The target is a PD(D/E)XK endonuclease domain-containing protein from Halobacteria.

Target sequence: MKVGLSVSVPFGDSDRYDLLVDDYETLYRVQCKTGSWVNGSIRFNLYSSTVEESGRVDTDYTPDEIDAYAVYSPKTEHVYWVPIGDTGNGEMRLRVEDPHPKAPKSRINWAEEYRLTEQII

Starting nanobody, numbered sequentially along the chain: EVQLVESGGGVVQPGGSLRLSCVASRITVRSAIMAWYRQTPGNQRDWLATIYTSGTTRYADSVKGRFTVSRDNAKNTVYLQMNSLRPEDTALYYCRDFLRDYWGQGTLVTVSS

Predicted structure:
């Protein structure tokens, strides 16, 4: 751990976070994601999927359940820390390449803002 | 409760310099990842700079070479040194504890002749 963080795996599977991350002052409930590469952005889901008798069920993560996402991108080989308060619904995209010139003007979540330097989780 | 208090904003002419301060309480900046943002009216906040626990720094392209983030661990304070200021740097400037997601209330910088 290169950034002074300690990582613990919860016992059991009833909690909706994957890791407890400890910076020796605060514990963070962290959901781990692998981002997919879509049109120059890293895309990840803001929900979990389960299979039930009725079919696939997607259940959004909430601030009551997690504090942040740790997103790994195989394309960039970096980990990104995304506080849940910066997320909307459904999915989020972290922009790496410049947007298409004709793309609608909207908020861009640049991946560089969220990058964790000096660590592999 | 984490508390972050920014100061050092003011009115400055183009080409001038300012140093902003962010004094933290209830956390230790040495072990925190601290970041600076700014917001202009009608726009979302823009990331400017980050200082990591190691002391490594990163900057948005728009401010690279003009702005420097640093910290004084003894004073539990993070700084943003802003040089070669331009009218487009006029904004409300915030510091953020990146991992804990706490924000200061901001300090206003106005760059005008």
């Amino acid at each position: 751990m290169k950034v002074g963080l300690s990582v613990s795996v919860p016992f059991g599977d009833s909690d909706r976070y994957d890791l407890l991350v400890d910076d020796y002052e605060t514990l963070y409930r962290v959901q781990c994601k692998t981002g997919s590469w879509v049109n120059g952005s890293i895309r990840f889901n803001l929900y979990s999927s389960t299979v039930e008798e009725s079919g696939r069920v997607d259940t959004d993560y909430t601030p009551d359940e997690i504090d942040a996402y740790a997103v790994y991108s195989p394309k960039t080989e970096h980990v990104y820390w995304v506080p849940i308060g910066d997320t909307g619904n459904g999915e989020m995209r972290l922009r790496v390449e410049d947007p298409h010139p004709k793309a609608p003007k909207s908020r861009i979540n640049w991946a560089e803002e969220y990058r964790l330097t000096e660590q592999i989780i | 409760e984490v508390q972050l208090v920014e100061s050092g904003g003011g009115v400055v002419q183009p080409g001038g310099s300012l140093r902003l301060s962010c004094v933290a309480s209830r956390i230790t900046v040495r072990s925190a990842i601290m970041a600076w943002y700014r917001q202009t009216p009608g726009n979302q906040r823009d990331w400017l700079a980050t200082i990591y626990t190691s002391g490594t720094t990163r900057y948005a392209d728009s401010v690279k070479g003009r702005f420097t983030v640093s910290r004084d661990n003894a004073k539990n304070t993070v700084y943003l040194q802003m040089n070669s200021l331009r009218p487009e740097d006029t904004a409300l400037y915030y510091c953020r504890d990146f991992l804990r997601d706490y924000w200061g209330q901001g300090t206003l910088v106005t760059v005008s002749s």

All structures and outcomes here are computed predictions, not measurements.

## Mutant 1: R100A

In the binder's CDR3, Arg100 forms salt bridges with target Asp23 and Glu25, hydrogen-bonds to Thr26, and rests against Thr26 and Tyr28. Alanine brings a large predicted loss, so the starting design remains the incumbent. The mutant cannot be placed reliably on the target, probably because a methyl group supplies neither the charge nor the reach this acidic patch calls for.

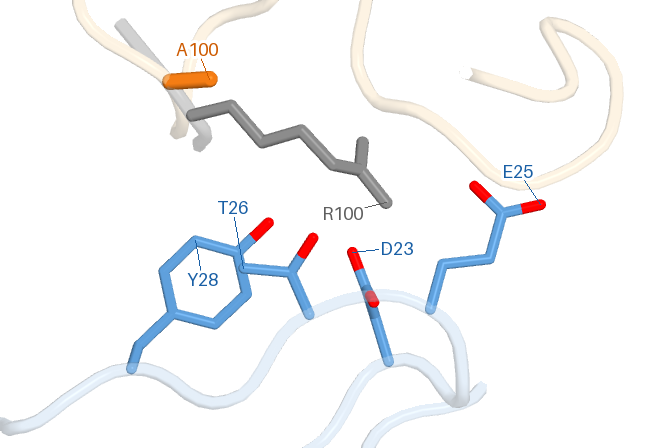
R100A overlaid on the earlier pose, with the old side chain gray, the new one orange, and target Asp23, Glu25, Thr26 and Tyr28 blue. Dashes in these pictures mark polar contacts in a single prediction; a bond that most other predictions lack is treated as absent in the text.

## Mutant 2: S54R

Ser54, in the binder's CDR2, hydrogen-bonds to target Glu118. The arginine mutant ranks higher and becomes the incumbent. Arg54 gives up that bond and only grazes target Gln119 and Ile121, so direct contacts do not explain the gain. A positive charge may simply suit the acidic surroundings.

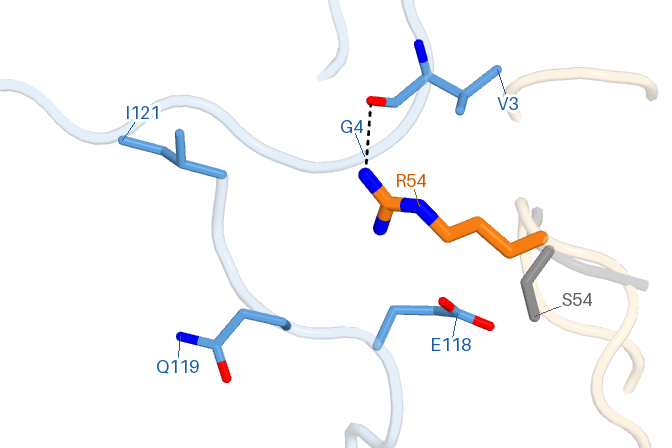
S54R with target Val3, Gly4, Glu118, Gln119 and Ile121.

## Mutant 3: Y52R

Binder Tyr52, also in CDR2, lies along target Leu116, Thr117 and Glu118 and hydrogen-bonds to the Arg115 backbone. Arginine is predicted to destabilize the complex greatly and is dropped. It bonds to the Arg115 and Leu116 backbone and forms a salt bridge with Glu118, but the pose shifts and binder Thr28 loses its hydrogen bonds to target Glu25. New polar contacts apparently cannot replace a flat ring that seats the binder.

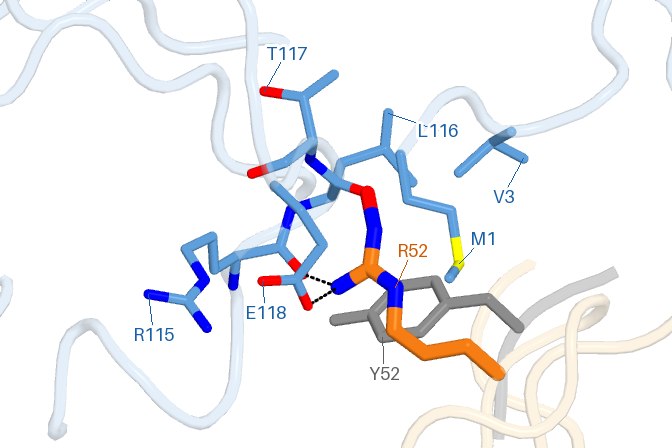
Y52R with target Met1, Val3 and Arg115 through Glu118.

## Mutant 4: Y52R/F98I

This pair replaces binder Tyr52, on the target's 115–118 loop, and CDR3's Phe98, which sits against target Trp81 and Tyr114. It ranks far lower than the incumbent, and no dependable binding geometry emerges. Since Y52R is already damaging alone, the part played by F98I cannot be separated out.

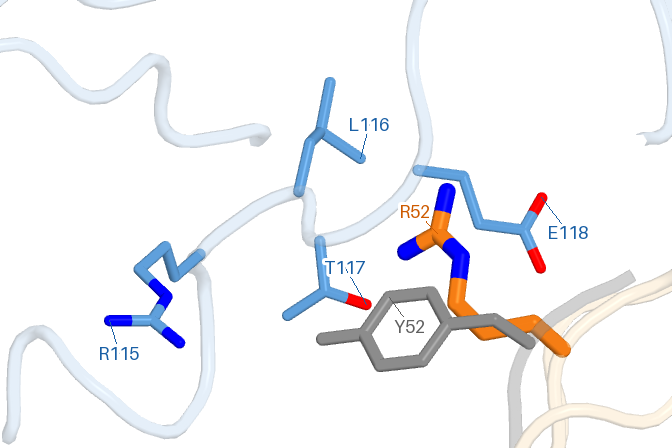
Y52R in the double mutant, with target Arg115 through Glu118.

## Mutant 5: R58H

Arg58 in CDR2 makes a salt bridge with target Glu112 and bonds to its backbone, but also lies against the like-charged target Arg115. Histidine leaves the ranking about unchanged and is not adopted. His58 keeps the hydrogen bond and the packing, while binder Arg30 gains contact with target Val3. Lost attraction and relieved repulsion may roughly cancel.

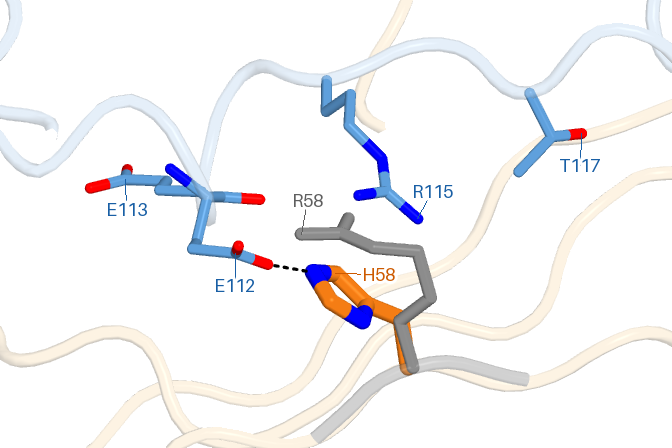
R58H with target Glu112, Glu113, Arg115 and Thr117.

## Mutant 6: L99I

Leu99 in CDR3 nestles against target Tyr28 and Trp81. Its isomer gives a large predicted loss, and leucine stays. Ile99 touches the same rings, but hydrogen bonds from binder Thr28 to target Glu25 and from binder Arg100 to target Thr26 disappear, while contacts form at target Gln119 and Ile120. Branching closer to the backbone probably changes how the loop sits.

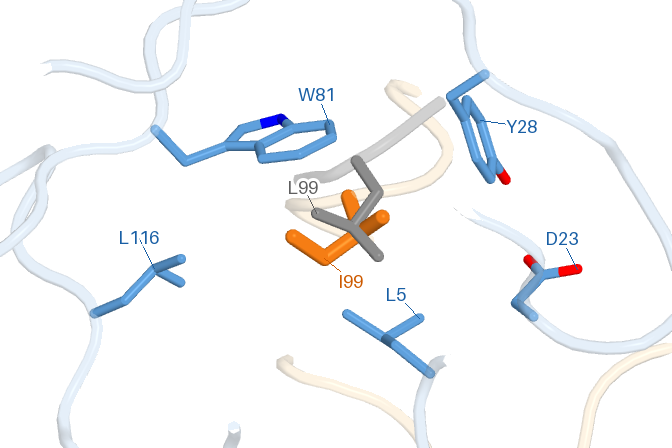
L99I with target Leu5, Asp23, Tyr28, Trp81 and Leu116.

## Mutant 7: T28D/Y52R

Binder Thr28, in CDR1, hydrogen-bonds to target Glu25 through backbone and side chain, while binder Tyr52 covers the target's 115–118 loop. Replacing them is predicted to be strongly destabilizing, so the incumbent stands. The mutant has no trustworthy pose. Aspartate might repel Glu25, but Y52R alone could account for the result.

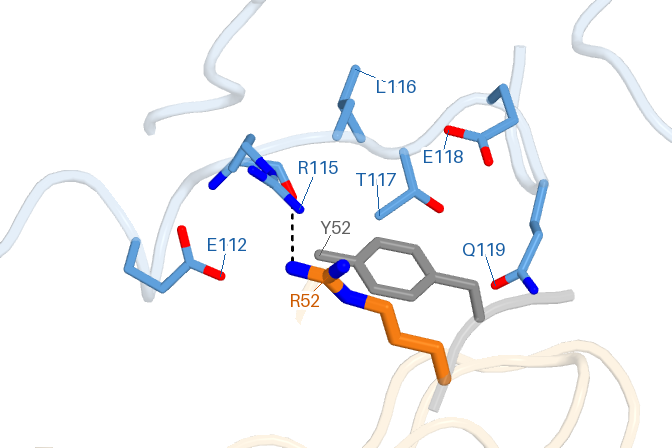
Y52R in the double mutant, with target Glu112 and Arg115 through Gln119.

## Mutant 8: I33M

Ile33 in CDR1 makes only glancing contact with target Leu116. Methionine ranks about level and is not carried forward. The longer chain packs against target Leu116 and Ile120, and binder Arg54 and Thr56 gain hydrogen bonds to target Gln119. Extra contacts need not improve a design; here the cost of ordering a flexible side chain may offset them.

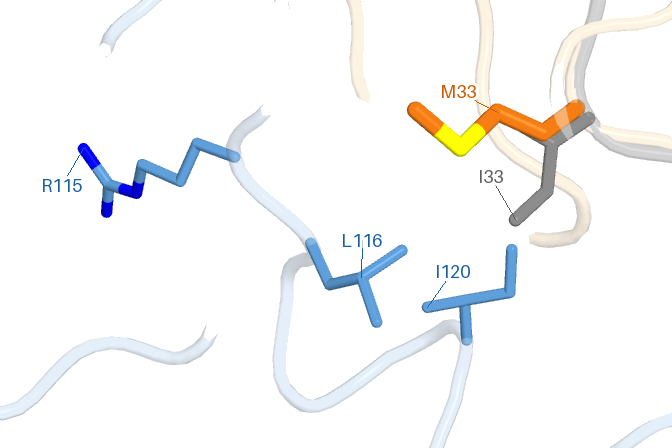
I33M with target Arg115, Leu116 and Ile120.

## Mutant 9: Y52H

Histidine replaces binder Tyr52, which bonds to the target's Arg115 backbone and spans Leu116 to Glu118. The prediction shows little change, and tyrosine is retained. His52 packs only against Thr117, and binder Arg58 now bonds to the Arg115 backbone. Comparison with Y52R suggests that an aromatic ring matters more here than tyrosine's own hydrogen bond.

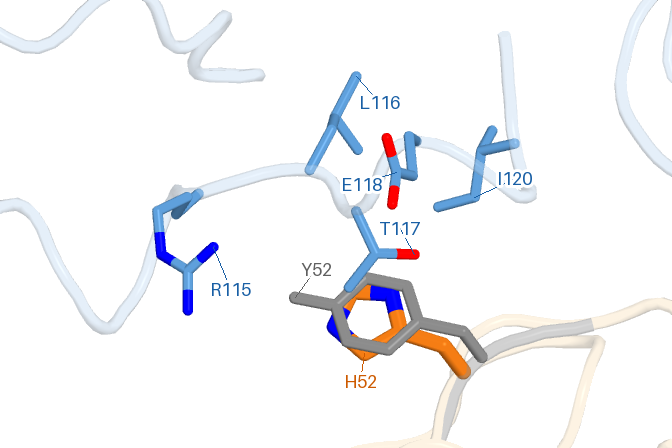
Y52H with target Arg115 through Glu118 and Ile120.

## Mutant 10: Y52T

Threonine puts a short, branched side chain where binder Tyr52 lies across the target's 115–118 loop. A large predicted loss follows, leaving the incumbent in place. Thr52 scarcely reaches target Thr117, and binder Thr28 loses its bonds to target Glu25. Binder Arg58 picks up the target's Arg115 backbone just as in Y52H, so the missing ring is the likelier cause.

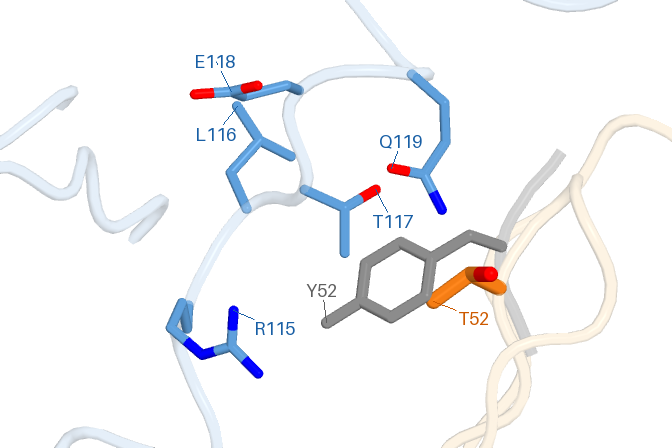
Y52T with target Arg115 through Gln119.

## Mutant 11: G55R/F98I

Gly55 in CDR2 has no consistent partner, whereas binder Phe98 meets target Trp81 and Tyr114. The mutant ranks lower and is set aside. Arg55 finds no partner either, and Ile98 merely brushes Trp81 and Pro83. Lost aromatic packing plausibly outweighs new contacts at target Gln119 and Ile120, although neither substitution is tested alone.

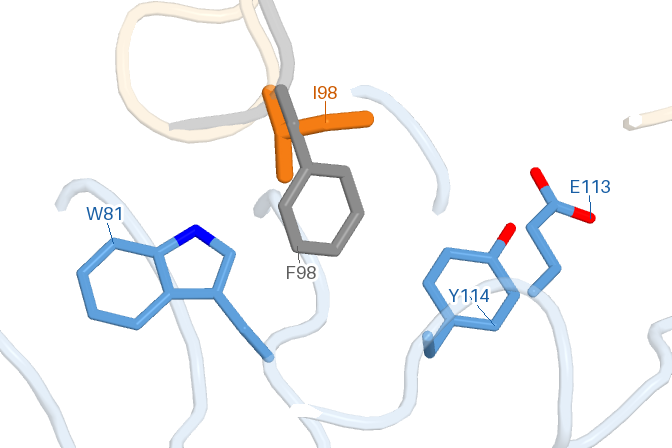
F98I with target Trp81, Glu113 and Tyr114.

## Mutant 12: I27R/G55R

Ile27 in CDR1 only skims target Glu25, and binder Gly55 makes no lasting contact. Together the arginines yield a predicted gain, and both join S54R in the incumbent. Arg27 takes over the salt bridges to target Asp23 and Glu25 from binder Arg100 and hydrogen-bonds to target Tyr28. Binder Thr53 also gains bonds to target Glu118, and binder Arg30 meets target Val3. With Arg55 unengaged, Arg27 is the likelier contributor, but its effect is not isolated.

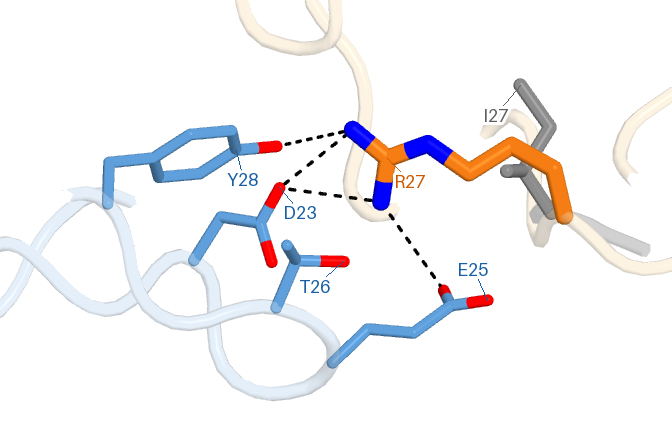
I27R with target Asp23, Glu25, Thr26 and Tyr28.

## Mutant 13: V29K

Val29 in CDR1 has no stable contact with the target. Lysine is predicted to destabilize the complex and is not kept. Its backbone bonds to target Glu25, but binder Arg27 lets go of target Asp23, Glu25 and Tyr28, while binder Arg100 recovers only the Asp23 bridge. Another positive charge may disturb a loop that already serves this acidic patch.

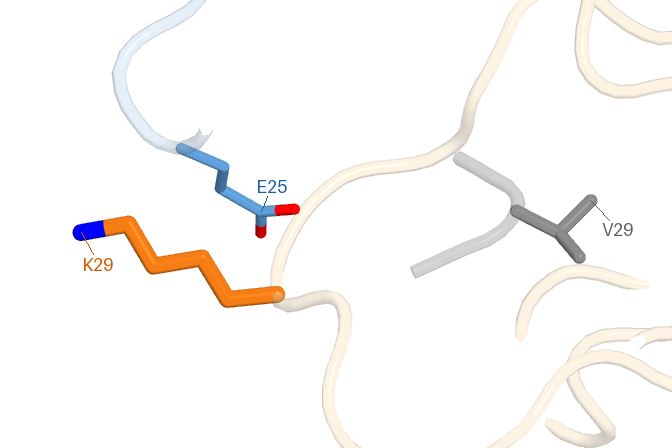
V29K near target Glu25, with the old binder overlaid on the new pose.

## Mutant 14: R58H

In the incumbent, binder Arg58 still pairs with target Glu112 and sits close to target Arg115. This time histidine ranks higher and is carried forward. His58 hydrogen-bonds to the side chain of Glu112 as well as its backbone, the like-charge pairing is gone, and binder Arg54 settles against target Val3. Mutant 5 also relieves the repulsion but lacks the side-chain bond, which may explain the difference. A substitution's value can depend on its background.

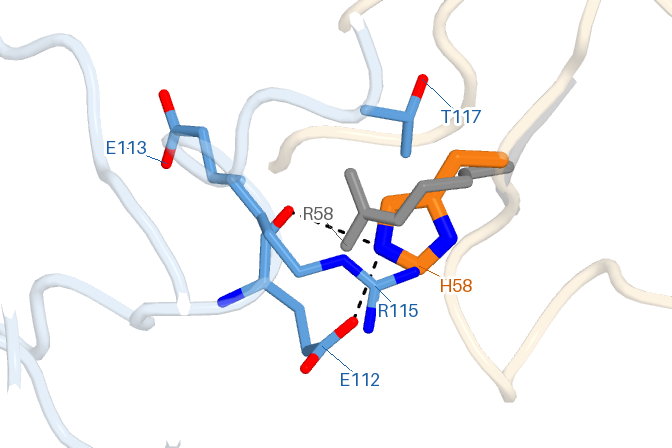
R58H with target Glu112, Glu113, Arg115 and Thr117.

## Mutant 15: R27W/I33V

Binder Arg27 engages target Asp23, Glu25 and Tyr28, while binder Ile33 lightly touches target Leu116 and Glu118. This CDR1 pair produces a large predicted loss and is discarded. Trp27 hardly contacts Glu25, Val33 packs against target Ile120, and backbone hydrogen bonding to Glu25 and Glu112 is lost. Binder Arg100 resumes its salt bridges without rescuing the design. Removing Arg27's charge is a likely cause, though I33V may contribute.

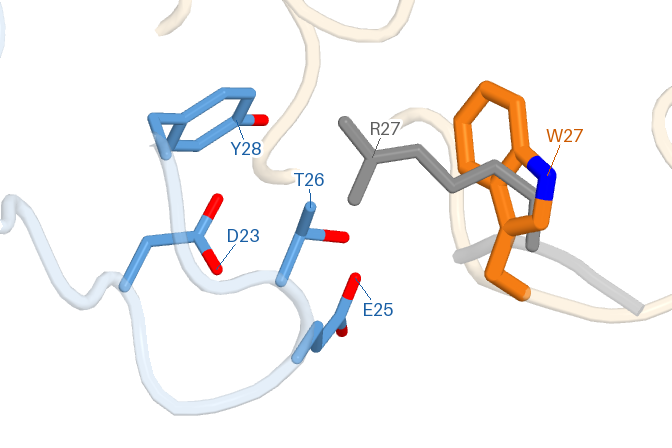
R27W with target Asp23, Glu25, Thr26 and Tyr28.

## Mutant 16: F98W

Binder Phe98 fits against target Trp81, Pro83 and Tyr114. With tryptophan the design ranks far lower, so phenylalanine stays. Trp98 retains Trp81 and Tyr114 but loses Pro83, a modest change that does not fully explain the drop. Taken with the F98I mutants, it suggests a site suited to the size and shape of a phenyl ring.

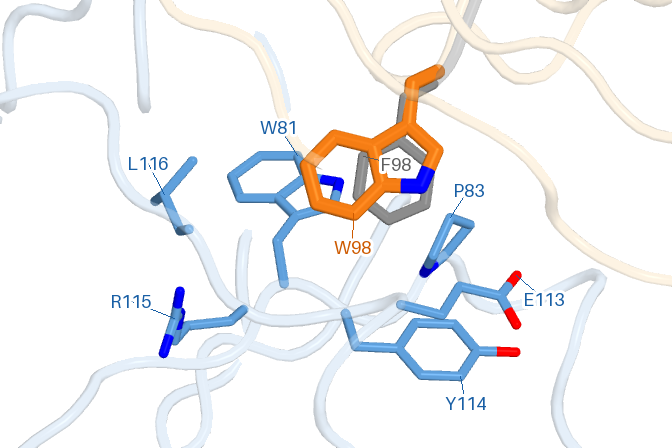
F98W with target Trp81, Pro83 and Glu113 through Leu116.

## Mutant 17: L99A

Binder Leu99 now contacts target Asp23 as well as Tyr28 and Trp81. Trimming it to alanine is predicted to destabilize the complex severely, and the incumbent is unchanged. Ala99 still touches the rings but no longer reaches Asp23, and presumably buries less surface. Since isoleucine also fares badly, both volume and branching seem to matter.

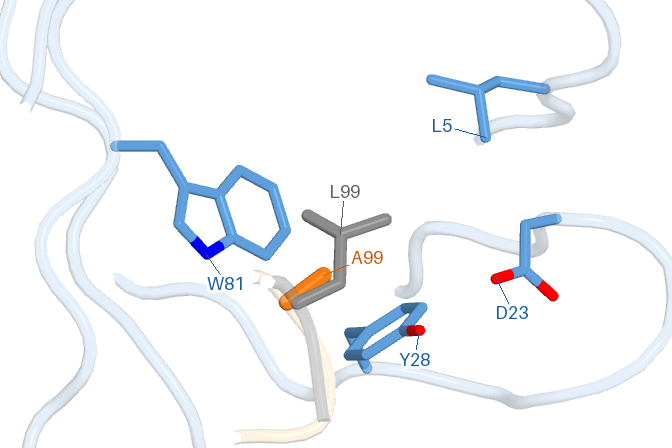
L99A with target Leu5, Asp23, Tyr28 and Trp81.

## What the predictions favor

The best design is mutant 14, carrying I27R/S54R/G55R/R58H. It ranks far higher than the start, and its interface is predicted with confidence.

Final sequence: EVQLVESGGGVVQPGGSLRLSCVASRRTVRSAIMAWYRQTPGNQRDWLATIYTRRTTHYADSVKGRFTVSRDNAKNTVYLQMNSLRPEDTALYYCRDFLRDYWGQGTLVTVSS

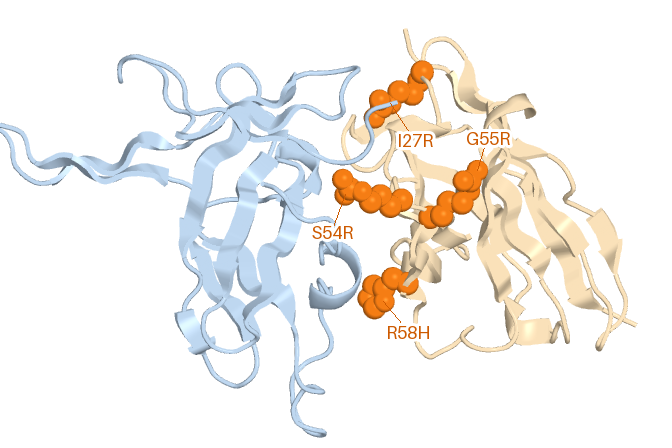
The final complex, with the target pale blue, the binder pale orange, and side chains that differ from the start as orange spheres.

The predictions favor a closely fitted hydrophobic center in CDR3, with Phe98 against target Trp81, Pro83 and Tyr114, and Leu99 against target Tyr28 and Trp81. Beside it, target Asp23 and Glu25 are best served by arginine. Binder Arg27 supplies the salt bridges, Thr28 adds hydrogen bonds, and Arg100 packs nearby against target Thr26 and Tyr28.

Along the target's 112–118 stretch, the models prefer an aromatic ring at binder position 52, where histidine can stand in for tyrosine. In the final background they also prefer histidine at 58, which bonds to target Glu112 without setting an arginine against target Arg115. Arginine is favored at binder position 54 and ends up paired with target Glu118, while Arg55 has no demonstrated role. Framework contacts from Tyr37 and Trp47 to target Glu113, and the bridge from binder Arg96 to target Asp86, persist but remain untested.

The predictions argue against reshaping binder positions 98 and 99, removing the ring at 52, truncating Arg100, adding lysine at 29 and, probably, giving up the charge at 27. They also give little reason to pursue contacts at target Gln119 and Ile120, especially at the expense of the hydrogen bonds to Glu25.